Design review of a minibinder against L-2-amino-thiazoline-4-carboxylic acid hydrolase

The binder covers a largely acidic surface of L-2-amino-thiazoline-4-carboxylic acid hydrolase from Eubacteriales. The surface runs from a helical patch, across a loop with adjacent prolines, to a short strand, and takes in the target's N-terminus. The 84-residue minibinder lays its second and third helices against it. All structures and outcomes here come from computation, and none has been measured in an experiment.

Target sequence: MFNPNDPVGKATEMAAKLFALIADEVLRNCGEEEGSQIVRKAVRRYGLMRGEAIRANILADGKELTFENAEAYSDYPPNQAWDCESQVEGNCLREVNRVCPFSTAFRALGLEQIGKLYCEEIDLALNQAIFGNIRFERPRLFTDGPDAPCEMIVTKL

Starting binder: GFDVAKAERVVDELERLLKRLGKESDDPQDKKDAKDALKSVRWQRTMLERKKRGLADSTENFFLELAYERAKETIAFFEAKLAS

In silico complex, binder last:
């Protein structure tokens, strides 16, 4: 059940705004190409750190690295901040977010292209750290249009 | 402090309610809402077990307390839907 006033969502928007403004300054000072690489590297480090912690907790509890366990061990608590649909079939997870507090914040600032740097790196890094060898696809992203959803497909290889 | 046994009973009640909503409602949105909320049940059970083992840090404790208060609100919301 989606709630745009969800406290986790509001906290996430605050963090997303800070990230976006810092990243924008990096691009302004280092140029778009170099600045984008710097920002993507930082986001990747963050995603790996998150995923490694989740993986460690799953394995320490003697459990398998499944999509269900990654969800049960999420570093985000239960919340209503995402309007999300997900499906798991075999080794493949498909997730479509119609509303996300990250994209909400990036759109509010008019920094969608900066936000793309975050969204393209964070989930790839997170899932690589949890599952190891994966195929990661982003068929759709919020930057495709004002109402565009974010779609992610993760395949464990 | 935080009462783990009480939180487990609230999670059990939430799970029963969500399973009933998923079975009895003809509304696809209710089925989706129930499926989404069952993710909360799995997360809360995992974190309650970690807390019983002394593994929860201050961030996990804070989020578990938030989730507990939310579970009570969610029960009330879905009870109203089943009553209508």
């Amino acid at each position: 059940m989606f709630n745009p006033n969800d406290p986790v969502g509001k906290a996430t928007e605050m963090a997303a705004k800070l990230f976006a403004l810092i990243a924008d300054e990096v691009l302004r000072n280092c140029g778009e190409e170099e600045g984008s690489q710097i920002v993507r590297k930082a986001v990747r480090r963050y995603g790996l750190m998150r995923g490694e912690a989740i993986r460690a907790n799953i394995l320490a509890d003697g459990k398998e690295l499944t999509f269900e366990n990654a969800e049960a061990y999420s570093d985000y608590p239960p919340n209503q901040a995402w309007d999300c649909e997900s499906q798991v079939e075999g080794n493949c997870l498909r997730e479509v977010n119609r509303v996300c507090p990250f994209s909400t914040a990036f759109r509010a600032l008019g920094l969608e292209q900066i936000g793309k740097l975050y969204c393209e790196e964070i989930d790839l890094a997170l899932n690589q750290a949890i599952f190891g060898n994966i195929r990661f696809e982003r068929p759709r992203l919020f930057t495709d249009g004002p109402d565009a959803p974010c779609e992610m497909i993760v395949t464990k290889l | 402090g935080f009462d783990v046994a009480k939180a487990e009973r609230v999670v059990d009640e939430l799970e029963r309610l969500l399973k009933r909503l998923g079975k009895e409602s003809d509304d696809p949105q209710d089925k989706k809402d129930a499926k989404d909320a069952l993710k909360s049940v799995r997360w809360q059970r995992t974190m309650l077990e970690r807390k019983k083992r002394g593994l929860a840090d201050s961030t996990e404790n804070f989020f578990l307390e938030l989730a507990y208060e939310r579970a009570k609100e969610t029960i009330a919301f879905f009870e109203a839907k089943l009553a209508s």

On helix 2 of the binder, Lys32 and Lys35 meet the target's strand, Lys39, Arg42 and Arg53 pair with acidic side chains, and Trp43 rests on the proline loop. Helix 3 reaches the same loop and the N-terminal segment. Each candidate is made from the template, meaning the best design so far, and is compared with it. Edits always refer to binder positions.

The first candidate is W43R+T46F+F63I. Trp43 lies on the target's Pro77 and Pro78 and hydrogen-bonds to its Ser74 backbone, while Thr46 touches target Ala72 and Tyr73, and Phe63 touches Pro77. Predicted binding is far weaker, and the starting design remains the template. The candidate cannot be placed reliably on the target. Putting a charge where an aromatic ring covered the prolines is a plausible cause, although any of the edits could contribute.

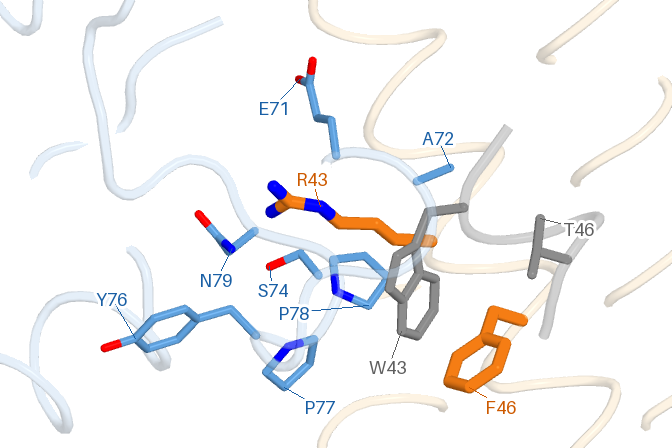
W43R and T46F near target Ala72, Ser74, Pro77 and Pro78, with old side chains in gray, new ones in orange and target residues in blue. Dashes in these pictures mark polar contacts in a single prediction; the text goes by what most predictions agree on, which may be fewer bonds.

A56L changes an alanine in the loop after helix 2 that makes no lasting contact with the target. The predicted effect is large and positive, and this candidate becomes the template. Leu56 has no steady contact either, but the binder's Arg50 now hydrogen-bonds to target Asn57 and leans on Tyr73. The larger side chain may settle the end of helix 2 and so position the arginine indirectly.

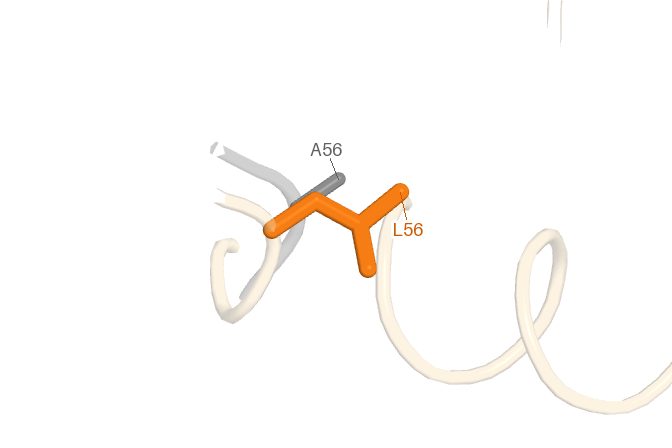
A56L, with no target residue near enough to be drawn.

In L18A+A67V+R70Q, Leu18 is a helix 1 residue outside the interface, while on helix 3 Ala67 touches target Pro78 and Arg70 forms a salt bridge with target Asp6. The candidate outperforms the template in silico, and all three edits are carried forward. Val67 stays on Pro78, Gln70 hydrogen-bonds to Asp6, and the binder's Leu66 now reaches target Pro7. Links seen in the starting design also return, from Lys32 to target Asp83 and from Lys35 to the target's Ser86 backbone. Helix 3 may fit the prolines more closely, but no single edit can be credited.

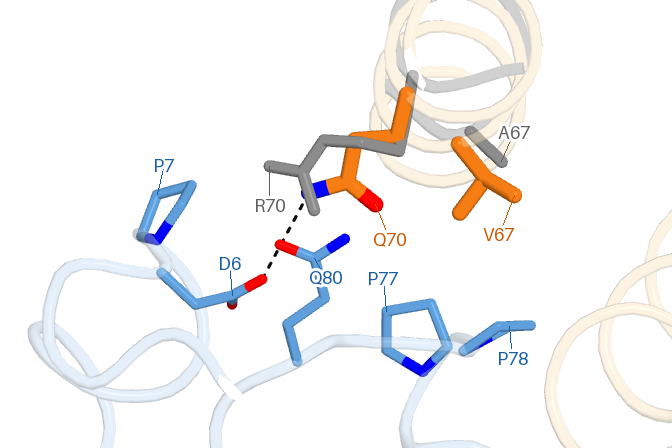
R70Q and A67V beside target Asp6, Pro7, Pro77 and Pro78.

K39S shortens a helix 2 lysine that lies along target Glu71, pairs with its charge and hydrogen-bonds to target Ser86. Predicted binding is about the same, so the template is kept. Ser39 hydrogen-bonds to Glu71, while the binder's Lys32 loses its salt bridge to target Asp83. A neutral polar link to Glu71 appears to be enough here.

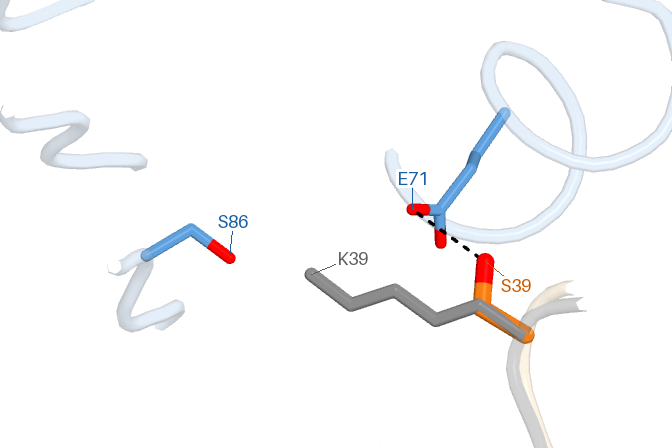
K39S with target Glu71 and Ser86.

F63V replaces the helix 3 ring that rests on target Pro77. This candidate underperforms in silico and is set aside. Val63 still touches Pro77, but the binder's Arg50 and Leu66 no longer lie against target Tyr73 and Pro7, respectively. Valine branches close to the backbone, which suits helices poorly and may alter how helix 3 sits.

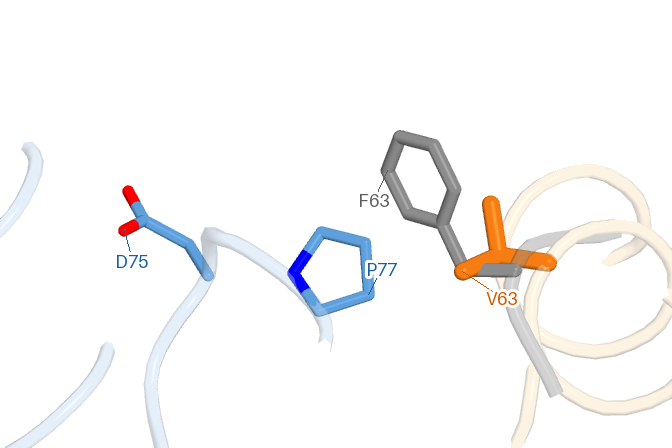
F63V near target Asp75 and Pro77.

T74L alters a helix 3 threonine that touches the target's Met1. The predicted effect is neutral, and the edit is not adopted. Leu74 only grazes target Met1 and Gln80, so its extra hydrophobic surface probably finds little to cover.

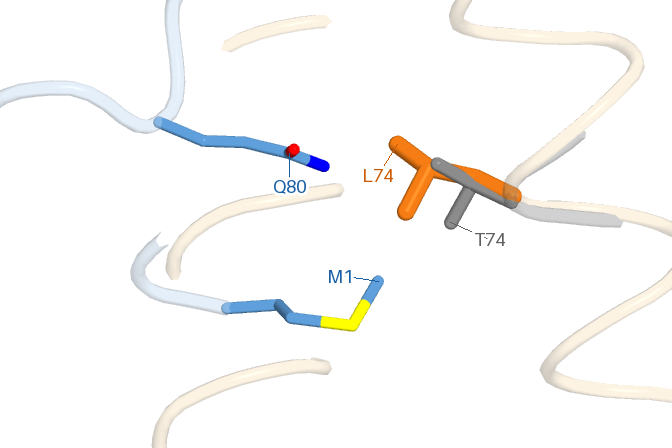
T74L with target Met1 and Gln80.

F63N puts a small polar side chain in place of the phenylalanine on target Pro77. The candidate is level with the template in silico and does not replace it. Asn63 keeps the Pro77 contact, and the binder's Gln70 picks up target Gln80 as Leu66 leaves target Pro7. A ring thus seems dispensable here, and neither small size nor the lost Pro7 contact is likely to explain the valine result alone.

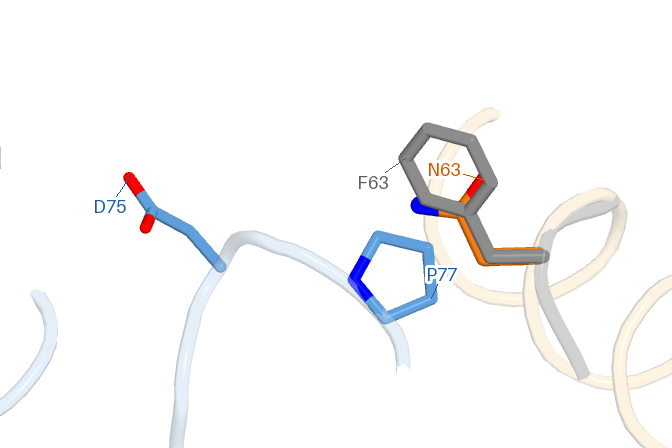
F63N near target Asp75 and Pro77.

D36L+W43I+M47H changes the middle of helix 2. Asp36 only brushes target Met1, as Met47 does target Ala72 and Tyr73. Trp43 in this template covers the target's Ala72, Pro77 and Pro78 and bonds to its Ser74 backbone. The predicted effect is strongly negative, and the edits are dropped. Ile43 retains Ala72 and Pro78 but loses Pro77 and the hydrogen bond. Leu36 meets target Met1 and Cys84, and His47 meets Pro78. Other contacts form too, yet the binder's Lys32, Asp33 and Lys35 all lose hydrogen bonds to the target backbone. The added packing apparently cannot make up for these bonds and the tryptophan ring.

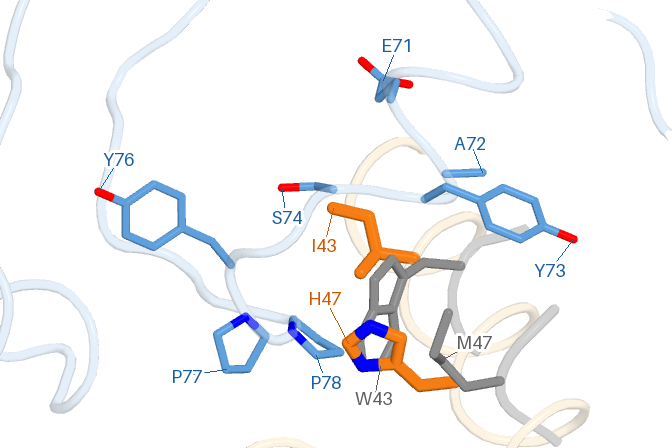
W43I and M47H facing target Ala72, Tyr73, Ser74, Pro77 and Pro78.

D36V+S40I+Q70M makes three polar residues hydrophobic: Asp36, which skims target Met1, Ser40, which touches target Pro78, and Gln70, which hydrogen-bonds to target Asp6. Predicted binding is weaker, and the template stands. Val36 makes only glancing contact, Ile40 stays on Pro78, and Met70 lies against target Asp6 and Pro7 without the hydrogen bond. Salt bridges form to target Glu85 and Glu68, but the binder's Lys32 and Lys35 release the strand backbone. Those lost hydrogen bonds may outweigh the new charge pairs.

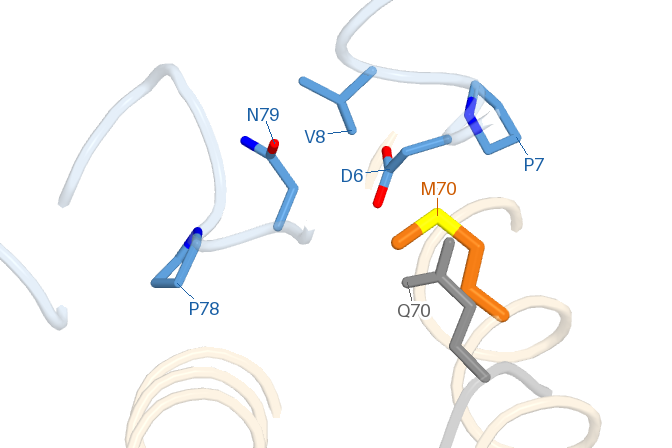
Q70M beside target Asp6, Pro7 and Val8.

D57N+T74D+F77Y involves the binder's Asp57, a loop residue with no regular target contact, and its Thr74 and Phe77, which both touch target Met1. There is no clear change in predicted binding, and none of the edits is kept. Asn57 stays free, Asp74 hardly reaches the target, and Tyr77 holds on to Met1. The binder's Gln70 loses its bond to target Asp6. This edge of the interface seems tolerant of polar side chains.

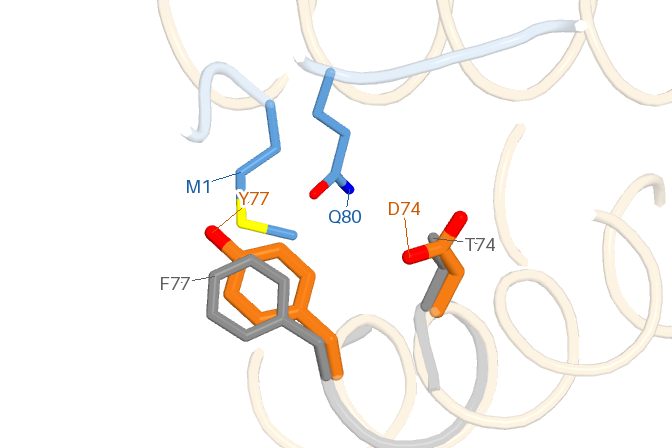
T74D and F77Y with target Met1 and Gln80.

D36N+R50E+R53N changes the lightly engaged Asp36 and two arginines late in helix 2. Both form salt bridges with target Asp61, and Arg50 also hydrogen-bonds to target Asn57 and lies on Tyr73. The candidate underperforms by a wide margin in silico and is discarded. No dependable bound arrangement emerges. The likely reason is electrostatic, since Asp61 loses its positive partners and would face a glutamate instead, although the edits are not tested separately.

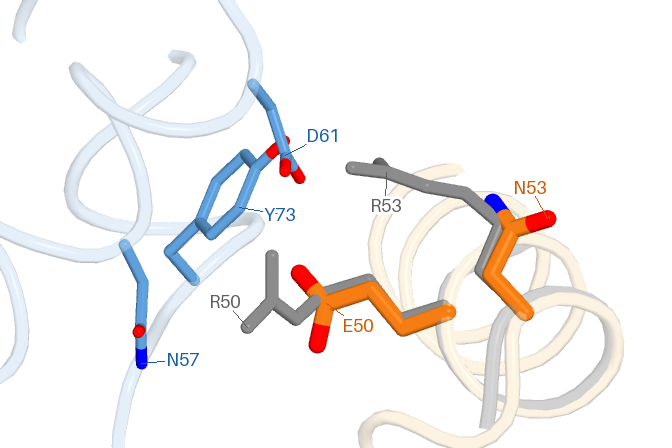
R50E and R53N laid onto the template's pose, near target Asn57, Asp61 and Tyr73.

K39R keeps the charge of the lysine that links target Glu71 and Ser86. Predicted binding is essentially unchanged, and the template keeps its lysine. Arg39 makes the same contacts, and the binder's Arg42 adds a salt bridge to target Glu68. Together with the serine result, this suggests that position 39 accepts hydrogen-bond donors of quite different lengths.

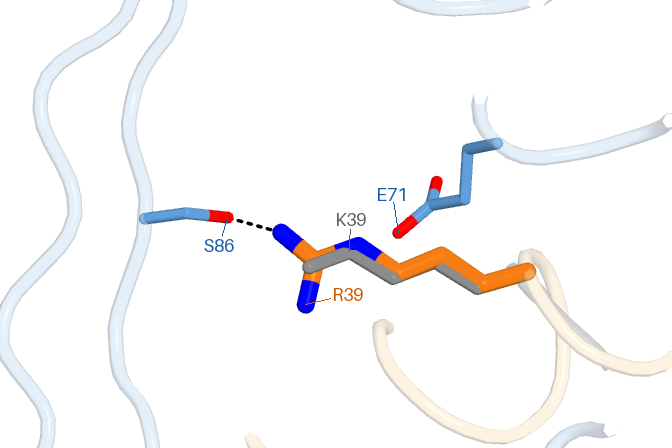
K39R with target Glu71 and Ser86.

D33I+R42K+T46I spans much of helix 2. Asp33 touches target Met1 and bonds to its backbone, Arg42 lies on target Glu68 and pairs with Glu71, and Thr46 sits against target Ala72 and Tyr73. Predicted binding is much weaker, leaving the template in place. Both isoleucines keep the earlier packing, but the Met1 hydrogen bond is gone, and Lys42 pairs with Glu68 instead of Glu71. The binder's Lys32 and Lys35 also lose contacts along the target's strand. Several polar anchors appear to loosen together, and the cost cannot be assigned to one edit.

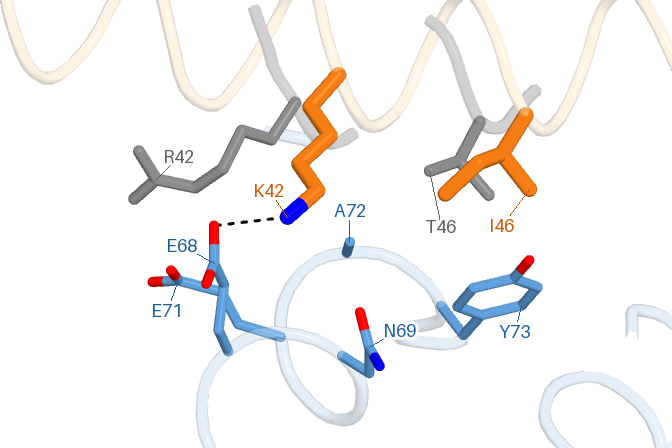
R42K and T46I facing target Glu68, Glu71, Ala72 and Tyr73.

D33N+R50F+V67D replaces the aspartate at target Met1, the arginine at target Asn57, Asp61 and Tyr73, and the valine on target Pro78. The predicted effect is negative and large, so the edits go no further. The modelled complex is too uncertain to show new contacts. Phenylalanine cannot supply the arginine's polar bonds, and an aspartate pressed against proline would shed water with no partner for its charge, so either could be responsible.

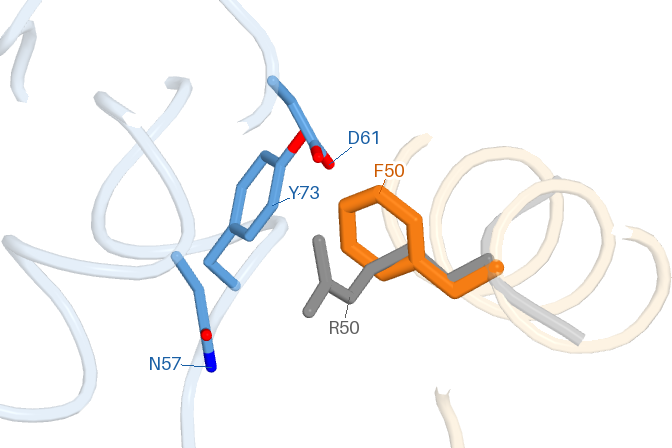
R50F laid onto the template's pose, near target Asn57, Asp61 and Tyr73.

W43M changes only the tryptophan that spans target Ala72, Pro77 and Pro78 and bonds to the Ser74 backbone. In silico the candidate underperforms, and Trp43 stays. Met43 reaches only Pro78. Nearby, the binder's Ser40 loses that proline and Lys39 loses target Ser86, although some contacts form elsewhere. A flexible hydrophobic chain seems a poor substitute for the indole ring, which offers both a broad face and a hydrogen-bond donor.

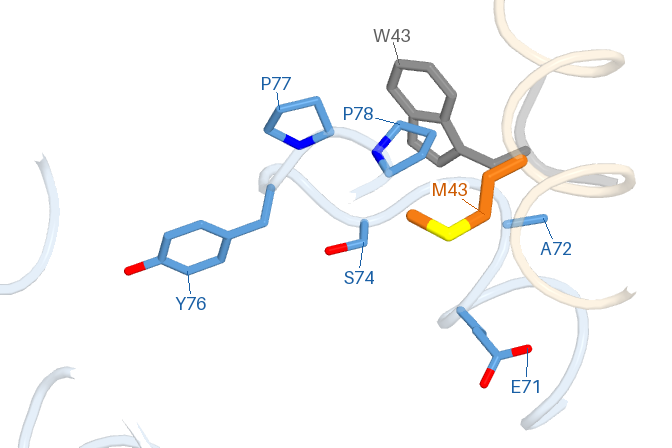
W43M among target Ala72, Ser74, Pro77 and Pro78.

T74N exchanges the threonine against target Met1 for another polar residue. The two designs perform alike in silico, and the template is retained. Asn74 has only faint contact with target Met1 and Gln80, as leucine and aspartate do, which suggests that this position contributes little.

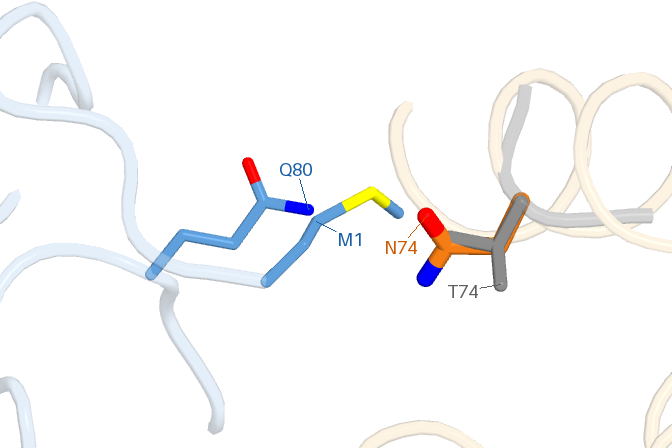
T74N with target Met1 and Gln80.

R42W places an aromatic ring where arginine lies on target Glu68 and forms a salt bridge with Glu71. The predicted effect is negative, and the edit is left out. Trp42 still touches Glu68 but cannot pair with Glu71. Packing alone probably does not replace a positive charge between these glutamates.

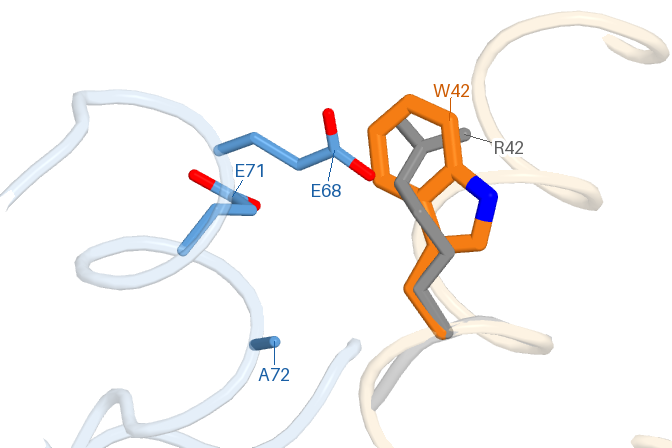
R42W beside target Glu68, Glu71 and Ala72.

F63W enlarges the ring on target Pro77. Predicted binding stays about level, and the template does not change. Trp63 touches target Val8 as well as Pro77, while the binder's Lys32 loses its salt bridge to target Asp83. The site appears to have room for a larger ring without rewarding it.

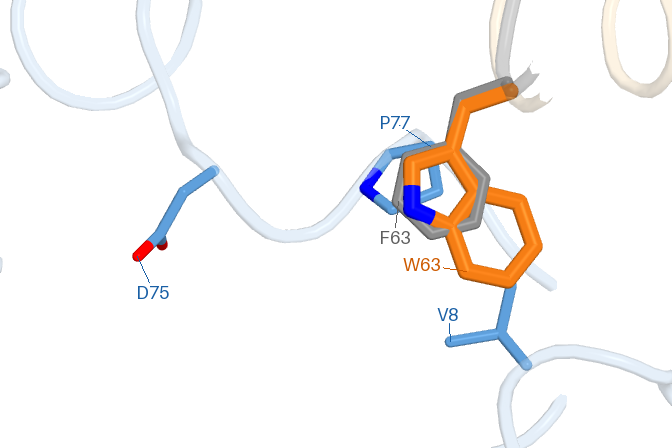
F63W near target Val8, Asp75 and Pro77.

The best design overall carries L18A+A56L+A67V+R70Q. Its predicted binding is far stronger than that of the starting design, and its interface is modelled with confidence.

Final binder: GFDVAKAERVVDELERLAKRLGKESDDPQDKKDAKDALKSVRWQRTMLERKKRGLLDSTENFFLELVYEQAKETIAFFEAKLAS

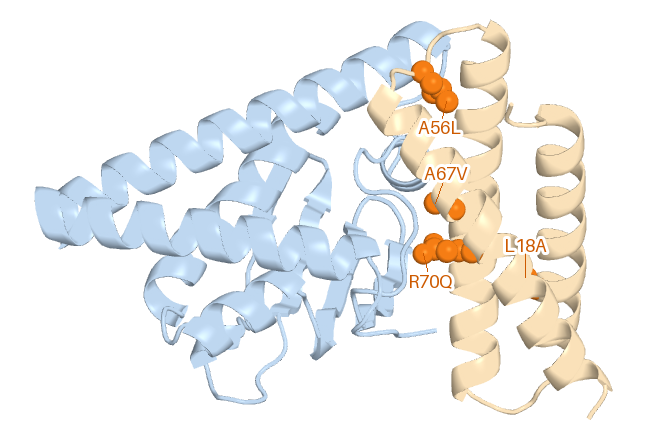
The whole final complex, with the target in pale blue, the binder in pale orange and the side chains that differ from the start as orange spheres.

The predictions favor a binder with tryptophan at position 43, covering target Pro77 and Pro78 and bonding to the Ser74 backbone, and arginine at 42, facing target Glu68 and Glu71. Single edits support both choices, as well as leucine at loop position 56, which seems to act indirectly. Combined edits point less firmly to arginines at 50 and 53 for target Asp61, lysines at 32 and 35 for the strand from Asp83 to Ser86, and aspartate at 33 for Met1. Valine at 67 against target Pro78 and glutamine at 70 against Asp6 are favored as a set with alanine at 18.

There is more freedom at binder position 39, where lysine, arginine and serine are comparable, at 63, which accepts phenylalanine, tryptophan or asparagine, and at 74. The predictions argue against valine at 63, smaller side chains at 43, removing positive charge opposite the target's acidic helices, and trading hydrogen bonds to the target backbone for extra hydrophobic contact.